The surface this antibody covers is a mixed one: a greasy, partly aromatic patch formed by helices, an acidic loop beside it, and a strand edge carrying lysines and a tryptophan. It belongs to a bacterial winged helix-turn-helix domain-containing protein, a fold best known from DNA-binding proteins. The binder is an antibody Fv, a heavy and a light variable domain. Every structure and every change in binding described here is computed; none has been measured.

Target sequence: MHMKTGEMAGEIWQALSSKGPLTLSTLMNETEEDYTVLLMGLGWLLREDKIKVEKKGKAWSISLK

Starting antibody, heavy then light variable domain: VH: QVQLVQSGAEVKKPGSSVKVSCKASGGTSGLSYDSWVRQAPGQGLEWMGWIMREFNVANYAQKFQGRVIITADESSNTAYMELNSLKSEDTAVYYCAKIIRTFFFSGGKLNSNIESIWGQGTMVTVSS VL: DIVLTQTPLSLPVSLGDQASISCRSSQSVVDSFGNTQLHWYLQKPGQSPKLLIYKVSNRASGVPDRFSGSGSGTDFTLKISRVEAEDLGVYFCSQTDKKFRETFGAGTKLELK

Here is the predicted structure of the unmutated complex.
């Protein structure tokens, strides 16, 4: 369980590092993983203070700190 | 307890569109999304799509991709399903259902309780 | 594309009978955390579907203990120990995939002989 969440967190971090800010919708549309794993990975990064999550209009924007 | 109330029955002509509303009373805890399911007369259940209104993210069944639009209005606590280019085969009862997942750890793994709360259904009849 | 196959499609019973309904999935319905996302609904005549059993064997709130679910792999069973008049209707199995998309079985109509 924690290994899958940690791996997802790493993948999210890499995507943000290479592509810049992404929306939650983009991450959910592009992932091959279970949405529960994706959401737990985002929570991991947020708890570690690695990402910023901002609501811009109706979209949730996710970026590196 | 959450309750879902849908808009009333509609009679439509082929080629037109229908927009069904689903108003929720009360709030939820945990992860929730609004699922849309239809049932043609005498037939089974057919999933159309869902929306996670907190995240403004929707997902559609491939069969309906391009014809269905699922949206939500936070101010009125209402979800909507719009089906375009109606055909007689779209005659069905359209249901909204709120799926609520509550996560917890048990036995060393992530578990969930699931609730599924359905609206009363909206009959849409497509006839020439 | 997960297909759920229910058998039988029609199940005539007398009140008090035990009833057993099968659902077979075309592939695994186990999620990334080991939870089997296989559920059962009951649609009584003229009513909306109601969740009966979730994740194979968990009874939803208010569901009597004469309903039980079981299964492993891709084979799942719903049992009713003593059928009552209020149990008549159509039973659907369903699954939720990794992106929360749903598939339903064709339904099993539980009806009086």

Residues are numbered sequentially along each chain; H: and L: mark the antibody chains, and residues without a prefix belong to the target. In the starting model, the heavy chain covers the greasy patch and the strand edge. H:Trp50 lies against Tyr35, H:Met52 against Met28, H:Val57 against Ser25 and Met28, and H:Phe55 against Leu24 and Trp60. H:Glu74, a framework residue, forms a salt bridge with Lys55. The light chain handles the acidic loop, with L:Ser32, L:Lys98 and L:Lys99 around Thr31 to Tyr35, while L:Phe33 and L:Phe100 add aromatic contacts.

## Variant 1: H:Trp50Val + L:Lys99Leu

This variant pairs a CDR-H2 mutation with one in CDR-L3, and its predicted binding is weaker than the starting design's. H:Trp50 packs against Tyr35, whereas H:Val50 keeps no steady target contact. L:Lys99 also touches Tyr35 and hydrogen-bonds to the backbone of Thr31; L:Leu99 keeps only the Tyr35 contact. The likely reason is lost contact on both chains, since valine is much smaller than tryptophan and leucine cannot hydrogen-bond through its side chain. The two effects cannot be separated. The starting design stays in place.

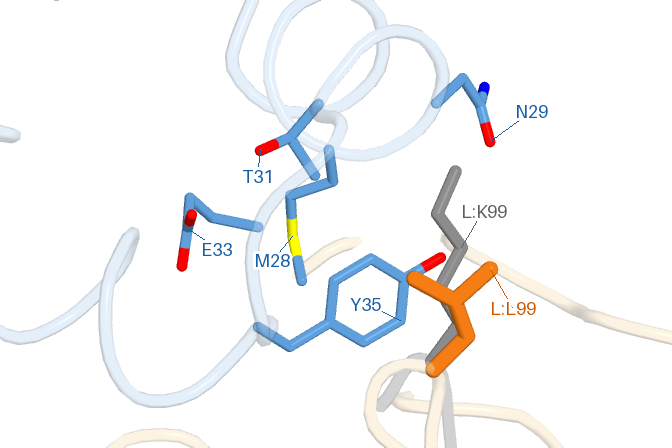
Close-up of L:Lys99Leu, old side chain gray and new one orange, with target residues including Thr31, Glu33 and Tyr35 in blue. In every panel, a dashed line is a polar contact in that particular model; some don't hold up in repeat predictions, and the text doesn't count them.

## Variant 2: H:Leu110Ile + L:Phe100Tyr

With one mutation in CDR-H3 and one in CDR-L3, this variant outperforms the starting design in silico. H:Leu110 makes only marginal contact with Thr36, while H:Ile110 settles against Met40. L:Tyr100 keeps the packing of L:Phe100 on Tyr35 and adds a hydrogen bond to Thr36, plausibly because its hydroxyl gives an aromatic ring some polarity. H:Phe103 also gains contact with Met40, though L:Phe33 loses Met1. Which mutation matters more is unknown. Both are carried forward in the new best design so far.

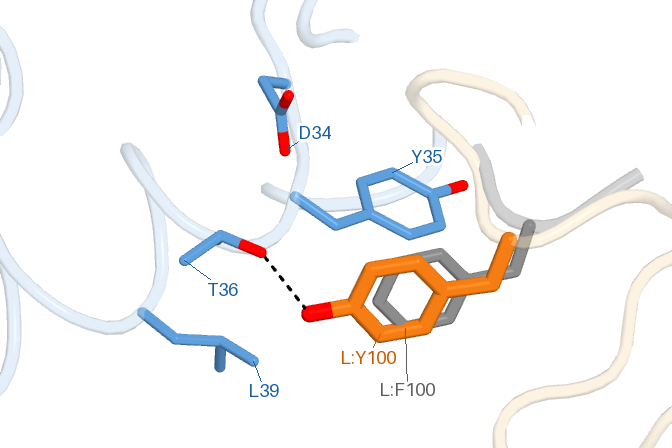
Close-up of L:Phe100Tyr with Asp34, Tyr35, Thr36 and Leu39 of the target.

## Variant 3: H:Asn59Trp + H:Phe103Asp

Here CDR-H2 gains a tryptophan and CDR-H3 an aspartate, and the variant is less likely to bind, by the model, than the best design so far. H:Asn59 only grazes Tyr35, and H:Trp59 packs on it properly. H:Phe103 lies against Thr36 and Met40; H:Asp103 keeps Met40 but loses Thr36. A charged side chain is probably a poor partner for greasy Met40, and the added tryptophan contact does not rescue the pair. Neither mutation is kept.

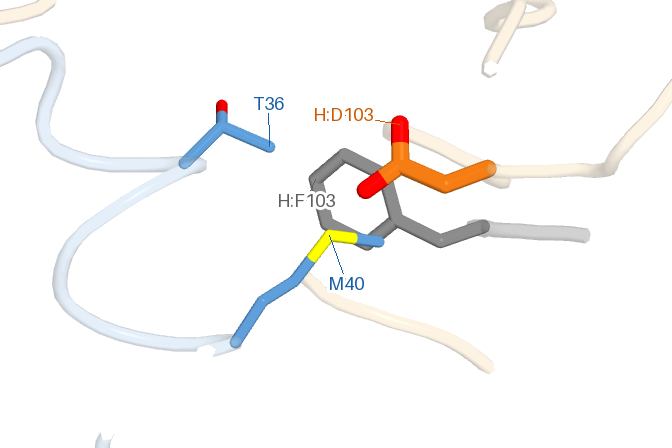
Close-up of H:Phe103Asp with Thr36 and Met40 of the target.

## Variant 4: L:Lys98Arg + L:Tyr100His

Both mutations fall in CDR-L3, and predicted binding is weaker. L:Arg98 preserves its predecessor's packing on Asp34 and backbone pairing with Tyr35. L:His100 still packs on Tyr35 and hydrogen-bonds to Thr36, even adding a hydrogen bond to Asp34. H:Asn59 gains one to Tyr35. Elsewhere, H:Met52 loses Met28 and L:Ser32 loses its backbone hydrogen bond to Asp34. These distant losses may outweigh the local gains, but the contacts do not say which mutation causes them. The best design so far stands.

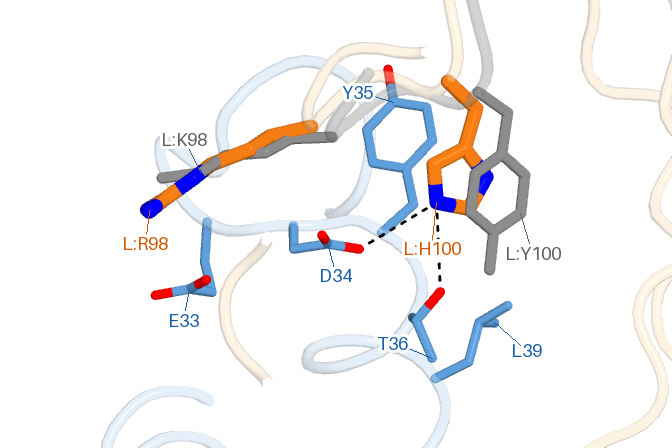
Close-up of L:Tyr100His and L:Lys98Arg with target residues including Glu33, Asp34, Tyr35 and Thr36.

## Variant 5: H:Glu54Thr + H:Thr102Val

One mutation is in CDR-H2, the other in CDR-H3, and predicted binding is essentially unchanged. Residue H:54 hydrogen-bonds to Trp60 through its own backbone, and that bond survives the change from glutamate to threonine. Residue H:102 has no steady target contact as threonine or as valine. The result probably reflects side chains that do little at this interface. With no gain to keep, the best design so far is unaltered.

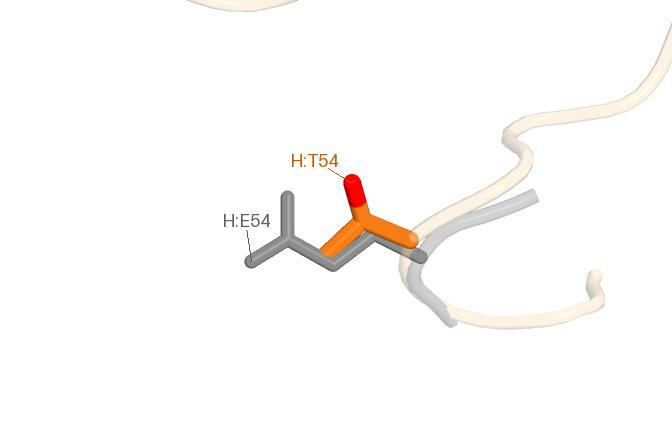
Close-up of H:Glu54Thr, where no target residue is close enough to be drawn.

## Variant 6: H:Phe55Thr + L:Phe33Ser

This variant replaces two phenylalanines, in CDR-H2 and CDR-L1, with small polar residues, yet it performs about the same in silico. H:Phe55 packs on Leu24 and Trp60; H:Thr55 holds only Leu24. L:Phe33 packs on Thr36 and Val37, while L:Ser33 merely skims them and His2. L:Ser32 trades packing on Asp34 for a hydrogen bond to it, and L:Lys98 gains one to the backbone of Glu32. These polar gains may offset the lost aromatic contact. Neither mutation is adopted.

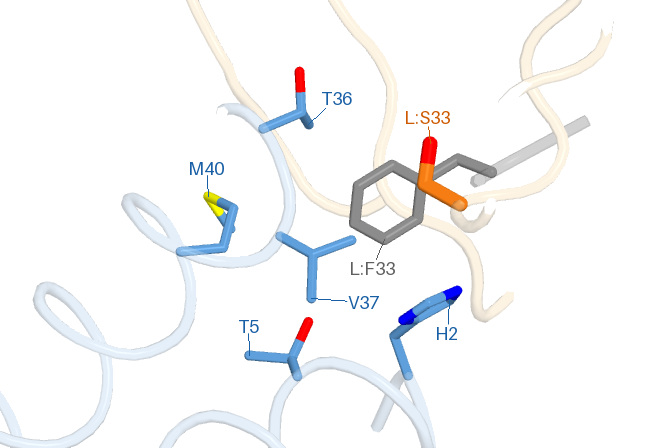
Close-up of L:Phe33Ser with target residues including His2, Thr36, Val37 and Met40.

## Variant 7: H:Phe55Leu + H:Ile99Thr

A CDR-H2 mutation is joined by one in CDR-H3, and no clear change in predicted binding follows. H:Leu55 keeps the contact with Leu24 but loses Trp60, as might be expected of a smaller side chain without a ring. H:Ile99 has no steady target contact, and neither does H:Thr99. The best design so far remains the reference.

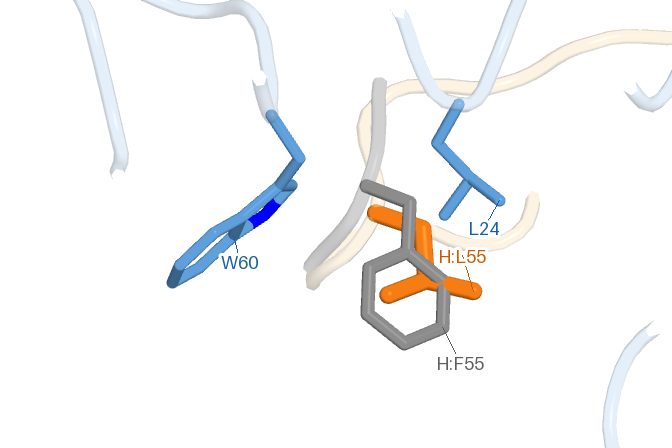
Close-up of H:Phe55Leu with Leu24 and Trp60 of the target.

## Variant 8: H:Val57Leu + L:Tyr100Glu

The mutations sit in CDR-H2 and CDR-L3, and predicted binding is far weaker. In the best design so far, H:Val57 packs on Ser25 and Met28, and L:Tyr100 packs on Tyr35 while hydrogen-bonding to Thr36. For this variant the model does not place the new side chains reliably, so their contacts cannot be read. A negative charge at L:100, close to Asp34, is a plausible source of trouble, but the larger residue at H:57 could contribute too. Both are dropped.

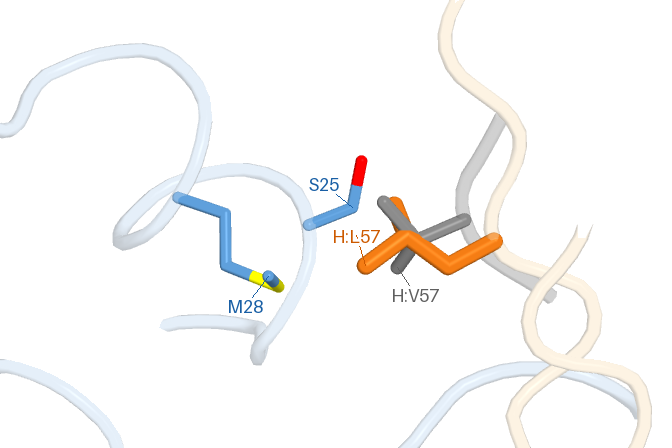
Close-up of H:Val57Leu with Ser25 and Met28 of the target.

## Variant 9: H:Phe55Leu + L:Ser32Asn

CDR-H2 and CDR-L1 each change once, and the variant underperforms the best design so far in silico. H:Leu55 this time retains both Leu24 and Trp60. L:Asn32 still packs on Lys4 and Asp34 and hydrogen-bonds to Glu33, but the backbone hydrogen bond to Asp34 disappears. That loss is the only one visible, so the bulkier L:Asn32 is the likelier culprit, though not a proven one. Neither change is retained.

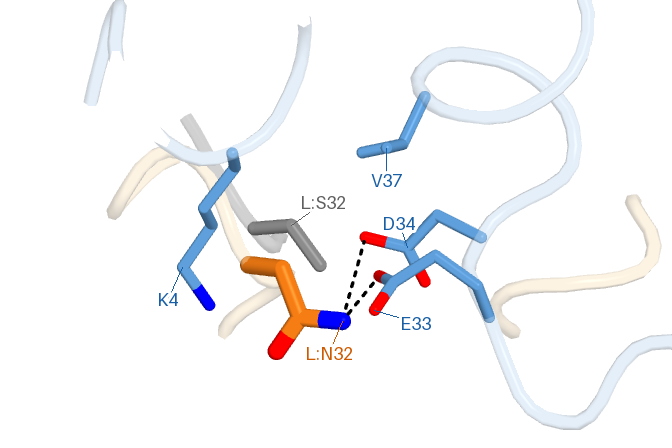
Close-up of L:Ser32Asn with Lys4, Glu33, Asp34 and Val37 of the target.

## Variant 10: H:Phe55Met + H:Asn59Met

Two methionines enter CDR-H2, and predicted binding stays about level. H:Met55 holds Leu24 and exchanges Trp60 for Leu39. H:Met59 packs on Tyr35, which H:Asn59 scarcely reaches. One greasy contact seems to substitute for another, with no net benefit. The best design so far is still the one from Variant 2.

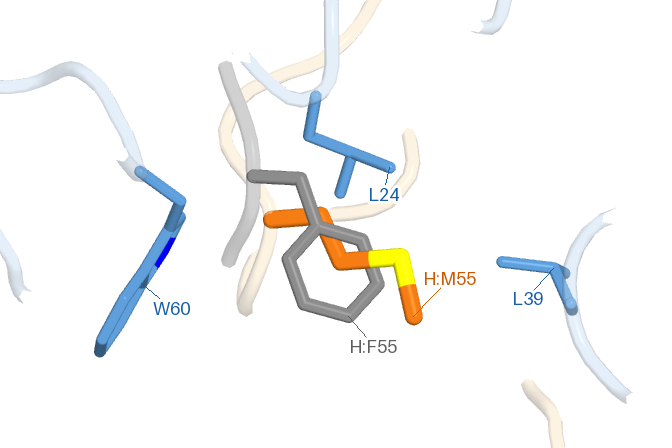
Close-up of H:Phe55Met with Leu24, Leu39 and Trp60 of the target.

## Variant 11: H:Lys109Asp + L:Phe33Leu

With a charge reversal in CDR-H3 and a mutation in CDR-L1, this variant is more likely to bind, by the model. H:Lys109 has no steady target contact, and H:Asp109 only brushes His2. L:Leu33 packs on Thr36 and Val37 just as L:Phe33 does. L:Lys98 gains a hydrogen bond to the backbone of Glu32. These small differences do not fully explain the improvement or show which mutation drives it. Both join the best design so far.

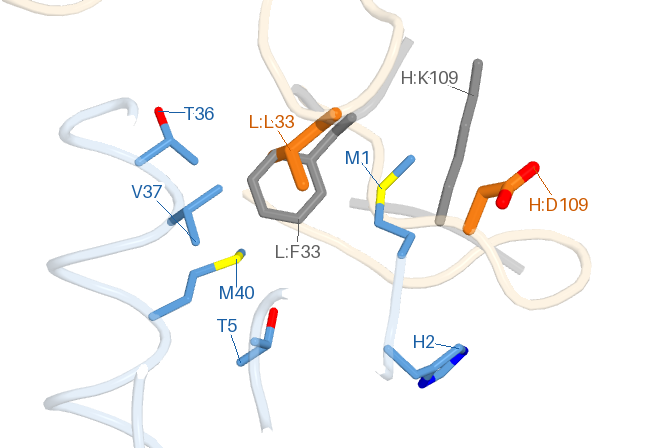
Close-up of L:Phe33Leu and H:Lys109Asp with target residues including His2, Thr36, Val37 and Met40.

## Variant 12: H:Asn56Gln + L:Asp31Gly

The mutations are in CDR-H2 and CDR-L1, and predicted binding is weaker. H:Gln56 packs on Lys58, which H:Asn56 hardly meets. L:Asp31 sits near Asp34, a like-charge pairing that L:Gly31 removes. L:Lys99 also gains a hydrogen bond to the backbone of Thr31. All of this looks favorable, so the contacts do not explain the result. Neither mutation goes forward.

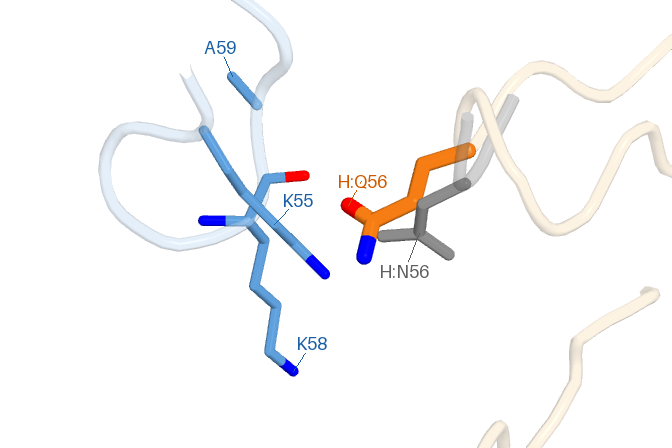
Close-up of H:Asn56Gln with Lys55, Lys58 and Ala59 of the target.

## Variant 13: H:Gly108Pro + L:Lys99Leu

A proline enters CDR-H3 and a leucine CDR-L3, and the variant is less likely to bind, by the model. H:108 lies at the margin of His2 with either residue, and L:99 packs on Tyr35 as lysine or leucine. With the contacts unchanged, the cause stays open; losing a positive charge beside the acidic loop is one possibility. The best design so far keeps its glycine and lysine.

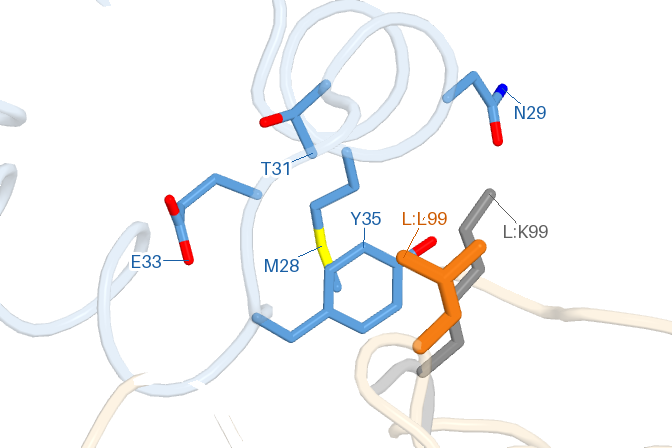
Close-up of L:Lys99Leu with target residues including Met28, Thr31, Glu33 and Tyr35.

## Variant 14: H:Asn56Phe + L:Leu33Tyr

Both mutations, in CDR-H2 and CDR-L1, introduce an aromatic ring, and the variant outperforms the best design so far in silico. H:Phe56 packs on Lys58, where H:Asn56 makes only slight contact. L:Tyr33 keeps Thr36 and Val37, reaches Met40 and hydrogen-bonds to Thr5. L:Lys99 gains a hydrogen bond to the backbone of Thr31. Larger side chains that find more contact probably help, but the shares are not separable. Both mutations are carried forward.

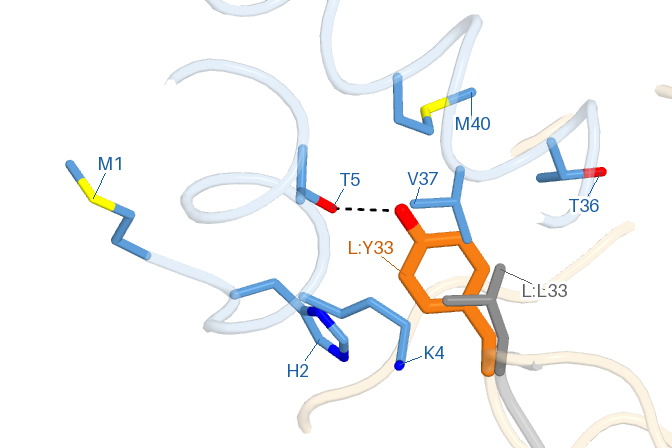
Close-up of L:Leu33Tyr with target residues including Thr5, Thr36, Val37 and Met40.

## Variant 15: H:Phe56Pro + L:Lys98Arg

This variant alters CDR-H2 and CDR-L3, and its predicted binding is weaker. H:Pro56 gives up the packing on Lys58 and only grazes Ser25, while neighboring H:Phe55 shifts from Trp60 to Met28. L:Arg98 keeps the contacts of L:Lys98 and adds a salt bridge with Glu33. The extra salt bridge evidently does not compensate, perhaps because the aromatic contact at H:56 is gone. The best design so far is unchanged.

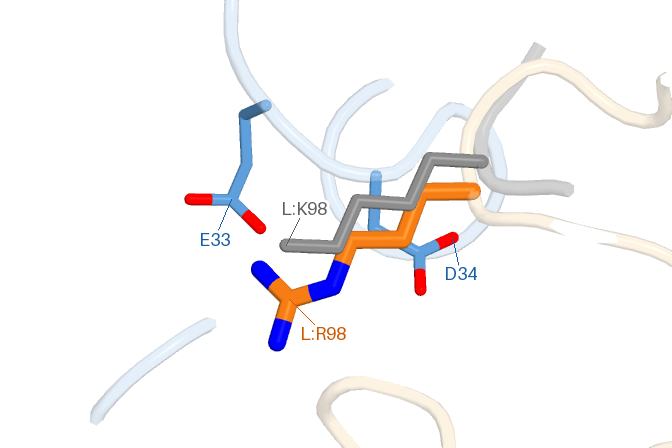
Close-up of L:Lys98Arg with Glu33 and Asp34 of the target.

## Variant 16: H:Phe55Leu + H:Asp109Lys

One mutation is in CDR-H2; the other restores the original lysine in CDR-H3. Predicted binding is about the same. H:Leu55 keeps Leu24 but loses Trp60, while H:Phe56 picks up Lys55, Ala59 and Trp60, which may make up for it. H:Asp109 has no steady target contact, and H:Lys109 just reaches His2. Neither mutation displaces the best design so far.

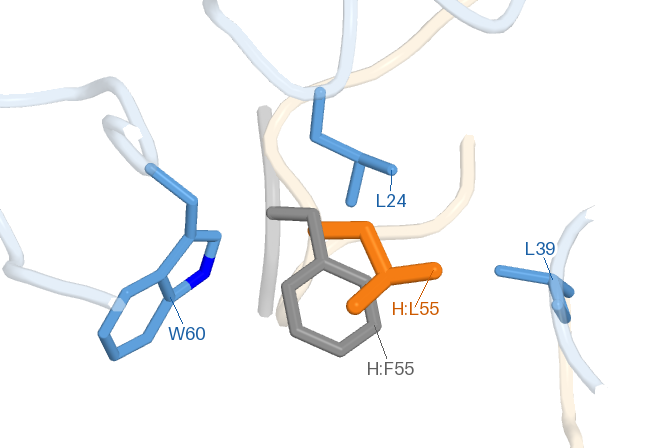
Close-up of H:Phe55Leu with Leu24, Leu39 and Trp60 of the target.

## The final design

The best design overall is Variant 14. Relative to the start it carries H:Asn56Phe, H:Lys109Asp, H:Leu110Ile, L:Phe33Tyr and L:Phe100Tyr. Its predicted binding is far stronger than the starting design's, and its modelled interface is held with moderate confidence.

Final antibody, heavy then light variable domain: VH: QVQLVQSGAEVKKPGSSVKVSCKASGGTSGLSYDSWVRQAPGQGLEWMGWIMREFFVANYAQKFQGRVIITADESSNTAYMELNSLKSEDTAVYYCAKIIRTFFFSGGDINSNIESIWGQGTMVTVSS VL: DIVLTQTPLSLPVSLGDQASISCRSSQSVVDSYGNTQLHWYLQKPGQSPKLLIYKVSNRASGVPDRFSGSGSGTDFTLKISRVEAEDLGVYFCSQTDKKYRETFGAGTKLELK

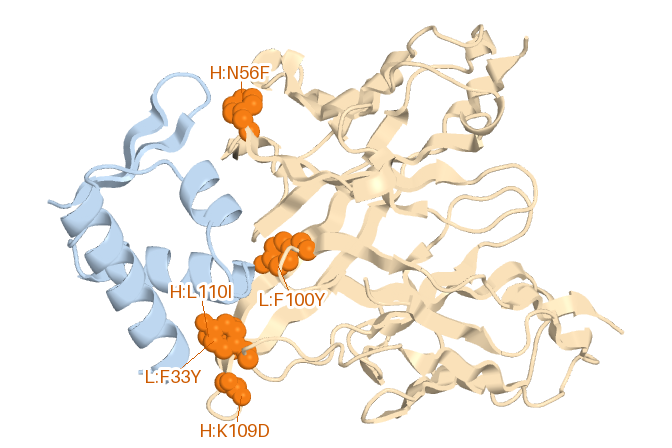
The whole final complex, target pale blue and binder pale orange, with the side chains that differ from the start as orange spheres.

## What this target wants from a binder

The predictions favor a binder that sets aromatic and greasy side chains on the helical patch and keeps positive charge beside the acidic loop. At L:100, tyrosine appears in the improved design; histidine and glutamate both accompany weaker predicted binding, glutamate by far the worse. L:33 accepts several residues, with tyrosine in the best design making the most contacts. At H:56, phenylalanine is favored over the glutamine and proline variants. Each of these comparisons includes a second mutation, so they are leanings, not proofs.

L:Lys99 is best left alone, as leucine there accompanies a loss twice. L:Lys98 also looks well suited, since arginine twice fails to help despite keeping its contacts. Retaining H:Trp50, H:Val57, H:Phe103 and L:Ser32 is prudent, though each was changed only once and never alone. H:55 is tolerant: leucine, methionine and threonine can all leave predicted binding about level. H:54, H:99 and H:102 also appear permissive.

What to avoid is negative charge near Asp34 or against the greasy patch, and the loss of large contact residues. An added contact is no guarantee either: several variants gain one and still fall behind.